Mutations in a nanobody modelled against a Sphingobacterium cupin domain-containing protein

A phenylalanine on a β-strand was the most distinctive residue of the site examined on this target, a cupin domain-containing protein from Sphingobacterium. The site also included a tyrosine, a glycine and several charged residues. All structures and effects on binding described here came from computation, and none was measured.

Target sequence: MQTASIFQNVTFQDKKPKMDLLLETNGSKEYRLAFAEGQYLKEHKTAASIIVEIVEGNIDFGVNGSKISLTKGMLVTLEPNVPHDLFAITQSIVRLSIHKKD

Starting nanobody (VHH) sequence: QVQLQESGGGLVQAGGSLRLSCAASGNISSFRGMGWYRQAPGKERELVASINFKGSTYYADSVKGRFTISRDNAKNTVYLQMNSLKPEDTAVYYCAASHGGRPSSGILKEDDVDYWGQGTQVTVSS

The predicted pose of the binder on its target:
């Protein structure tokens, strides 16, 4: 049994949101993204299915030219290779689950 | 591709005024930090004025009280009103834009700039 805390040892960095691996299983990697207010994670894509959960704060989540404001407890799933970006309207903690290839 | 289009530069007598405009075009409609840098011949490029997504502004000490930055979010356009111009203000003025922004300071650090304009010449004669 592996355990991790999404809230323990949270740190923020100056330019980019801080990305930390919390848990890894055979099926997924579970990351925490810590955004200081005003930080931007520029458009990118992942070659795997992902789930994005807003654990705390408020994120403008961009997909295919549209933007969605996401707040605490909201989840988004994306298919592989869907471009997306994130902007922290307020200081935010985001959980990122990256599904491993079968 | 994002492009920044500057306008409003030119030749003006000392004590005069100019208004620079910078319009963003392309696939990205939102910038959370915008501003103006300038570079005089033989000098390093310096931040003149910037404005962030919360409306906080920054001005270099040399332009405070004379220059005013403003922004039209609907047009993705930033303006620099330059009053009481001095020969020392002679430089190429560059529009700068960033997807991110610092909420408390309004400062657009050069390392955070994602897009630059081509520059517009401002010449202030004595």

Residues were numbered sequentially along each chain, without an antibody numbering scheme. Every mutation was made in the binder, and each design was compared with its parent, the best design up to that point. The starting nanobody could not be placed on the target with confidence.

G101A and P103A, both in CDR3, were predicted to strengthen binding. The nanobody now adopted a defined pose, with A101 forming a backbone-to-backbone hydrogen bond to target G38 and A103 resting against target E37. One mutation restricted the backbone and the other freed it, but their contributions could not be separated. Both were carried forward.

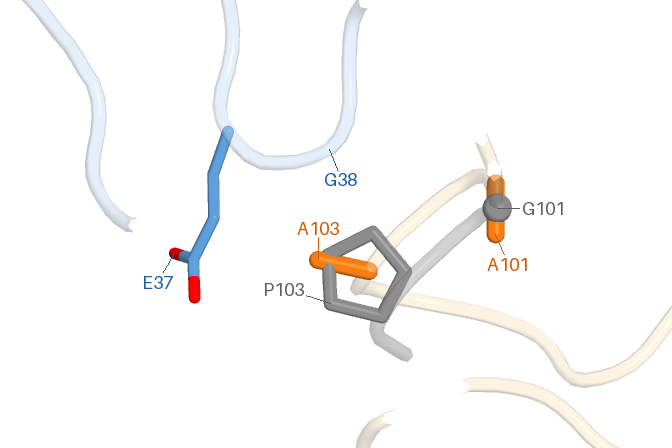
G101A and P103A with target E37 and G38; in the close-ups, old side chains are gray, new ones orange and target residues blue. Here and below, any dashes link polar atoms that lie close in one sampled model; the text goes by what most predictions agree on, which may be fewer bonds.

What the CDR3 mutation G100S did to predicted binding was to reduce it sharply. G100 had grazed target G38, Y40 and F87, whereas the serine variant had no reliable pose. Those light contacts did not explain so large a loss, although this version of the loop may have relied on the flexibility of glycine.

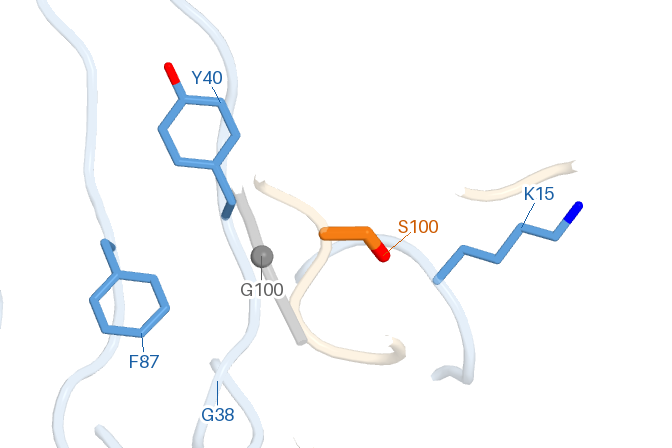
G100S, laid onto the parent's pose, with target K15, G38, Y40 and F87.

For G100W, the computed verdict was much worse binding. The glycine's light contact with target G38, Y40 and F87 gave way to an uncertain placement of the whole nanobody. An indole ring might stack with aromatic neighbours, but it probably needed more room than this position offered. The parent kept G100.

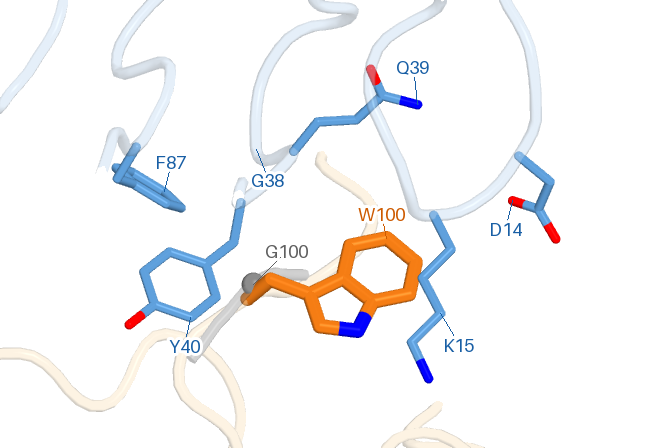
G100W with target D14, K15, G38, Q39, Y40 and F87.

Adding S104P to CDR3 was expected to make binding tighter. Neither serine nor proline made a persistent contact with the target, so any explanation was indirect. Proline restricts backbone rotation and may have favoured the bound shape of the loop. This design became the parent.

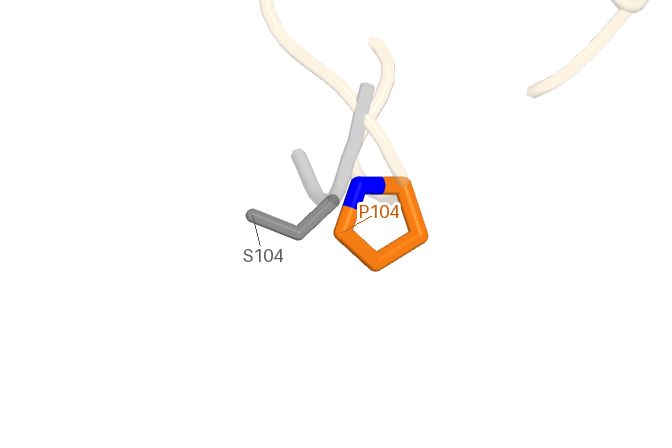
S104P, with no target residue close enough to be drawn.

G100S was then made in the parent carrying P104, and predicted binding improved. Like the glycine, S100 only brushed target G38, Y40 and F87, but its neighbours changed partners. Binder R102 gained a hydrogen bond to the backbone of target D14 and packed against target K15, while binder A103 lost its contact with target E37. This design differed from the earlier serine variant only by S104P, suggesting that the proline allowed the loop to accommodate serine. S100 was retained.

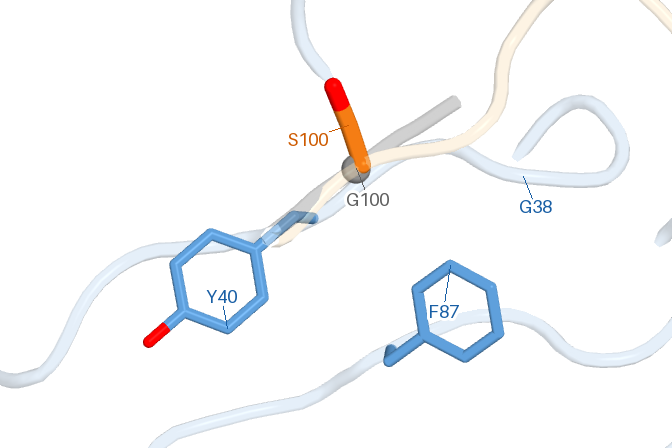
G100S with target G38, Y40 and F87.

The computed consequence of K54E, in CDR2, was greatly weakened binding. K54 had formed a salt bridge with target E37, and the glutamate variant had no dependable pose. Reversing the charge presumably turned attraction into repulsion, and the parent kept its lysine.

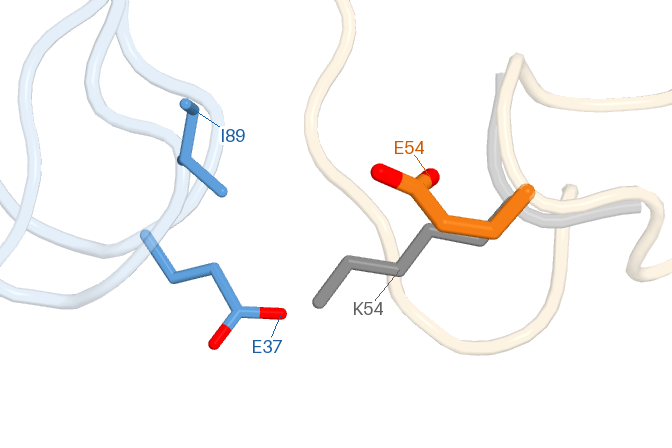
K54E, laid onto the parent's pose, with target E37 and I89.

R102K and D111S, both in CDR3, were predicted to weaken binding severely. R102 had packed against target D14 and K15 and engaged D14 through both a salt bridge and a hydrogen bond to its backbone, while the backbone of binder D111 had hydrogen-bonded to target K15. No convincing pose remained. Lysine keeps the charge but lacks arginine's flat, multi-donor guanidinium group, although either mutation could have been responsible. Neither was kept.

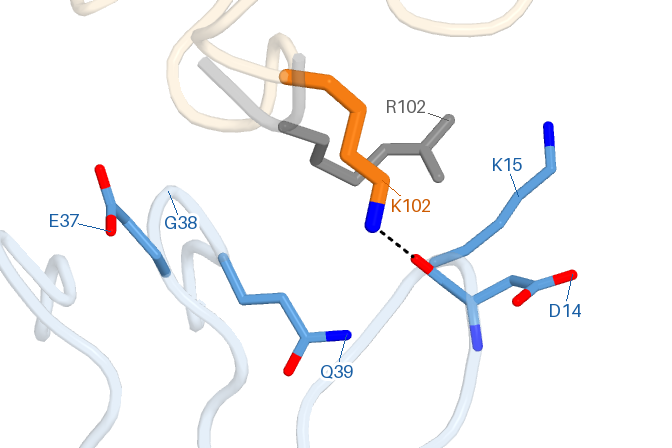
R102K with target D14, K15, E37, G38 and Q39.

What the CDR3 pair R102E and K109Q did to modelled binding was to reduce it greatly, and the complex became uncertain. K109 had made no lasting contact, whereas R102 had paired with target D14. A glutamate facing that aspartate was the likelier cause, though it was not tested alone. The pair was discarded.

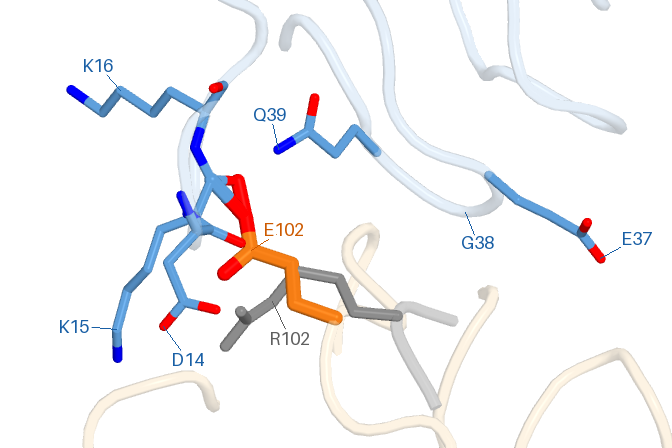
R102E with target D14, K15, K16, E37, G38 and Q39.

For A101G with K109P, the prediction was far worse binding. G101 preserved the backbone hydrogen bond to target G38, and position 109 stayed free of stable contacts, so the contacts did not account for the loss. Glycine may have loosened CDR3, or proline may have distorted it. The parent was unchanged.

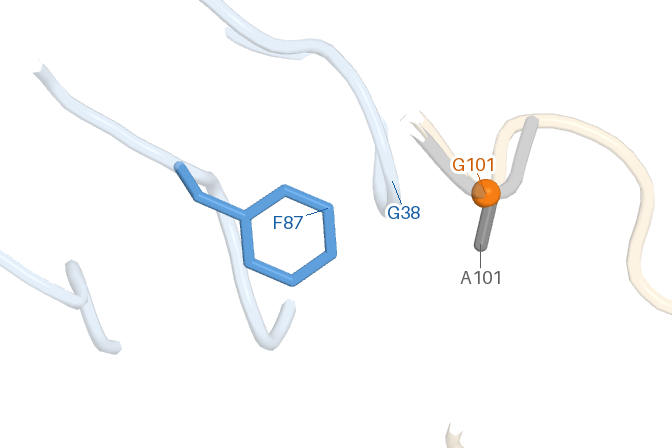
A101G with target G38 and F87.

Introducing R102P alone was expected to make binding much weaker. The arginine's salt bridge, hydrogen bond and packing at target D14 and K15 gave way to a model without a trustworthy pose. Proline can supply neither the charge nor the reach, and it also constrains the backbone. The result supported an anchoring role for R102, which was kept.

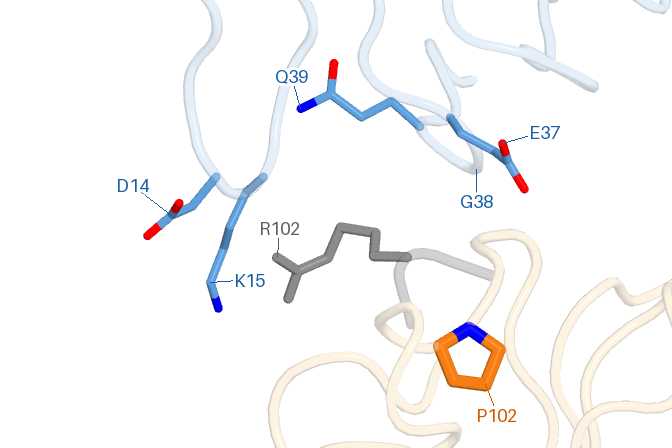
R102P with target D14, K15, E37, G38 and Q39.

With S100T, predicted binding worsened markedly. S100 had lain lightly against target G38, Y40 and F87, but the threonine variant could not be positioned reliably. Threonine keeps the hydroxyl and adds a methyl branch close to the backbone, so even this small addition may have crowded the site or altered the loop. Serine stayed.

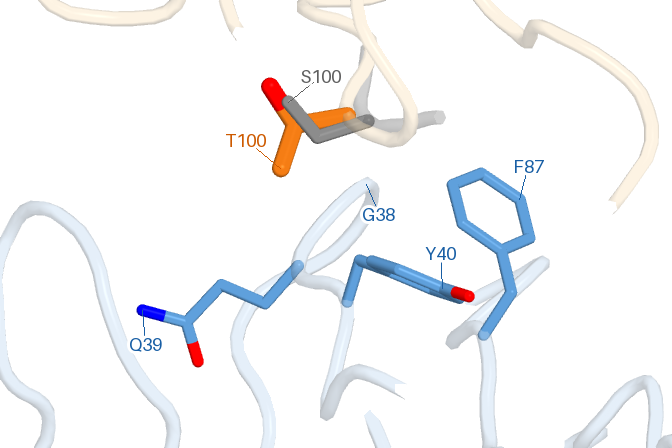
S100T with target G38, Q39, Y40 and F87.

The modelled consequence of F53A, in CDR2, was a large loss of binding. Binder F53 had packed against target F87, and with alanine the pose was no longer well defined. A methyl group presumably could not replace the nonpolar surface shared by the rings, and F53 was retained.

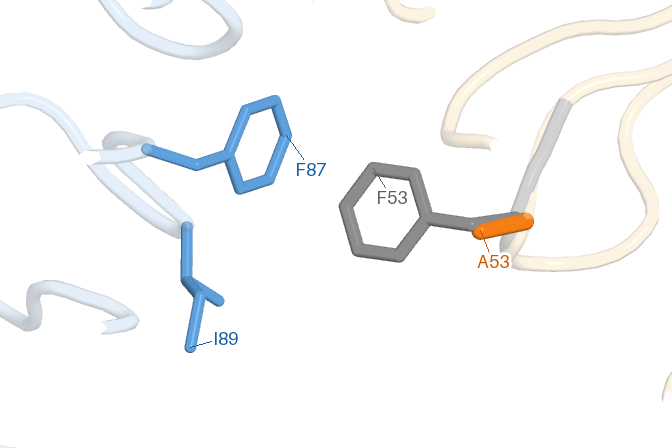
F53A, laid onto the parent's pose, with target F87 and I89.

S29Q in CDR1, with S100R and K109L in CDR3, was predicted to weaken binding greatly. S29 had skimmed target K67, S100 had skimmed target G38, Y40 and F87, and K109 had lacked a steady partner. The variant had no credible pose. A bulky arginine at position 100 fitted the pattern seen with tryptophan and threonine, but its effect was not isolated. None of these mutations was carried forward.

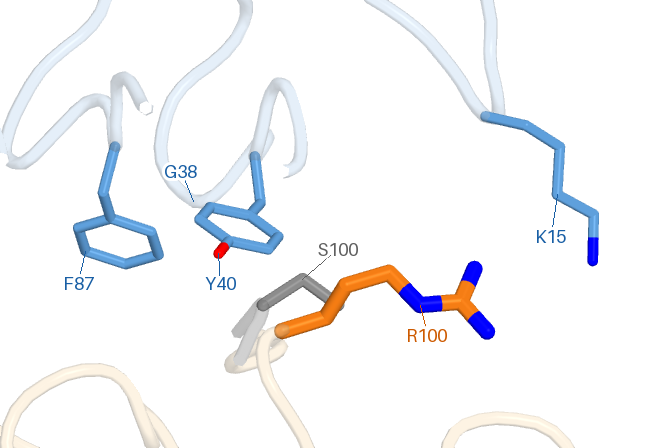
S100R with target K15, G38, Y40 and F87.

What A101I did to computed binding was to lower it steeply. The backbone of A101 had hydrogen-bonded to target G38, and the isoleucine variant found no settled position. Such a bond requires the main chains to approach closely, which a larger, branched side chain may have prevented. Alanine was kept.

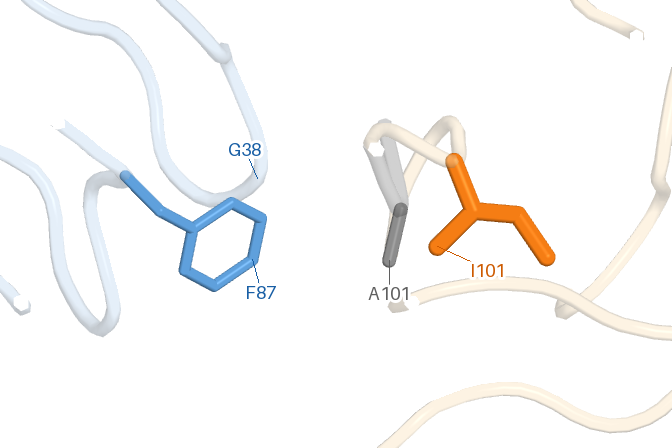
A101I with target G38 and F87.

For D112E, in CDR3, the predicted result was worse binding. D112 had just reached target K15, whereas the longer glutamate made no consistent contact. Binder D111 also exchanged its backbone hydrogen bond to K15 for a salt bridge with the same residue. The new ion pair apparently did not compensate for the original arrangement, and D112 stayed.

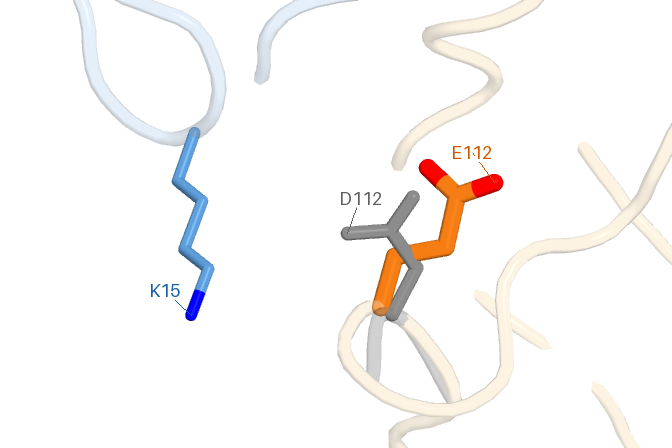
D112E with target K15.

Adding K54R and S56N in CDR2, with S105D in CDR3, was expected to make binding far weaker. K54 had formed a salt bridge with target E37, while neither serine had made steady contact. The variant could not be placed with confidence. Since arginine preserves the positive charge, the contacts offered no clear explanation, and no single mutation could be blamed. The parent was retained.

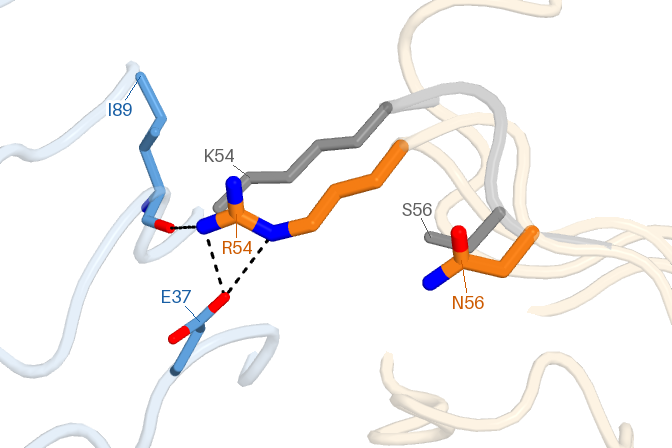
K54R and S56N with target E37 and I89.

With D111A alone, modelled binding worsened greatly and the pose became unreliable. D111 had bonded to target K15 through its backbone, which alanine also possesses, so that contact was not a sufficient explanation. The carboxylate may have shaped CDR3 or provided a favourable charge near the lysine. D111 was kept.

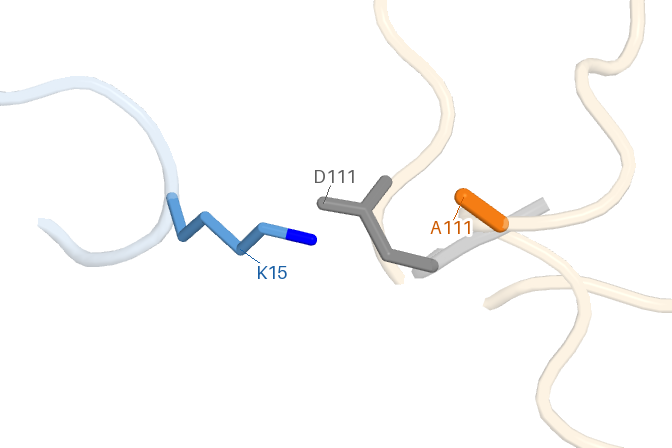
D111A with target K15.

The predicted consequence of S29Y, in CDR1, was severely weakened binding. S29 had made only glancing contact with target K67, and the tyrosine variant lacked a dependable pose. The large ring may have crowded this edge of the site or reshaped CDR1. The parent kept its serine.

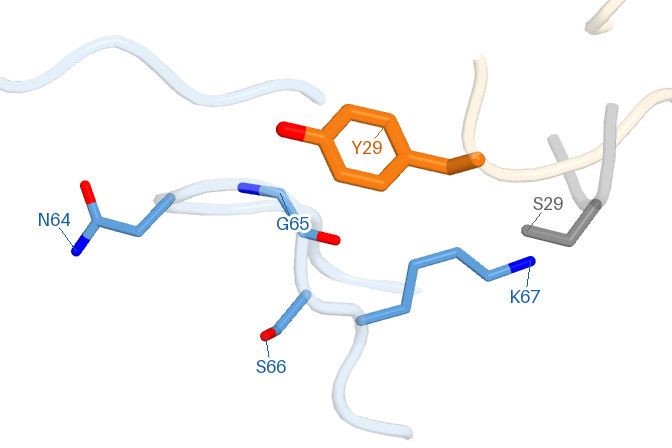
S29Y, laid onto the parent's pose, with target N64, G65, S66 and K67.

K54R in CDR2, with I107R and K109L in CDR3, was predicted to strengthen binding. R54 maintained the salt bridge with target E37 and added a hydrogen bond to the backbone of target I89, as the extra donors of a guanidinium group permit. Positions 107 and 109 made no stable contact before or after. The new bond was a plausible contributor, but K54R was never tested alone and had fared badly alongside S56N and S105D, so the gain belonged to the combination. All three mutations were retained.

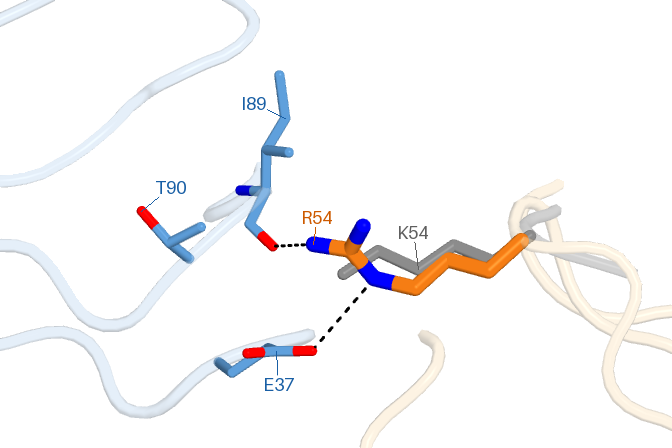
K54R with target E37, I89 and T90.

That design was the best overall, with a confidently modelled interface and far better predicted binding than the starting nanobody. It carried K54R, G100S, G101A, P103A, S104P, I107R and K109L.

Final sequence: QVQLQESGGGLVQAGGSLRLSCAASGNISSFRGMGWYRQAPGKERELVASINFRGSTYYADSVKGRFTISRDNAKNTVYLQMNSLKPEDTAVYYCAASHSARAPSGRLLEDDVDYWGQGTQVTVSS

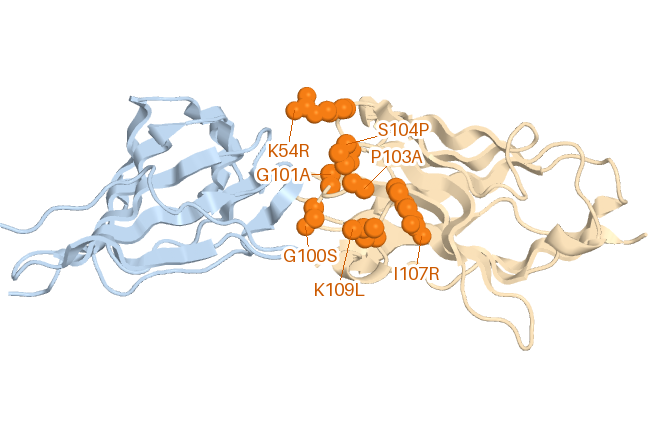
The whole final complex, with the target in pale blue, the binder in pale orange and side chains that differ from the start as orange spheres.

Taken together, the predictions favoured a binder that covered target F87 and placed positive charges against the surrounding acidic residues. F87 was contacted by binder F53, R32 and A101, with the aromatic ring at position 53 clearly preferred to alanine. Arginine at binder position 102 served target D14 and K15, and lysine or arginine at position 54 served target E37, with arginine also reaching the backbone of target I89. Binder R32 paired with target D60 despite lying near the like charge of target K67, while binder S30 packed against K67 and binder H99 against target Y40; these positions were never varied.

Near target G38, the models favoured small side chains: serine at binder position 100, provided proline occupied position 104, and alanine at position 101, whose backbone bonded to G38. They also favoured keeping the aspartates at binder positions 111 and 112 near target K15. The changes they disfavoured were bulky or branched residues at positions 100 and 101, tyrosine at position 29, an acidic residue facing target E37, and replacement of binder R102, F53 or D111.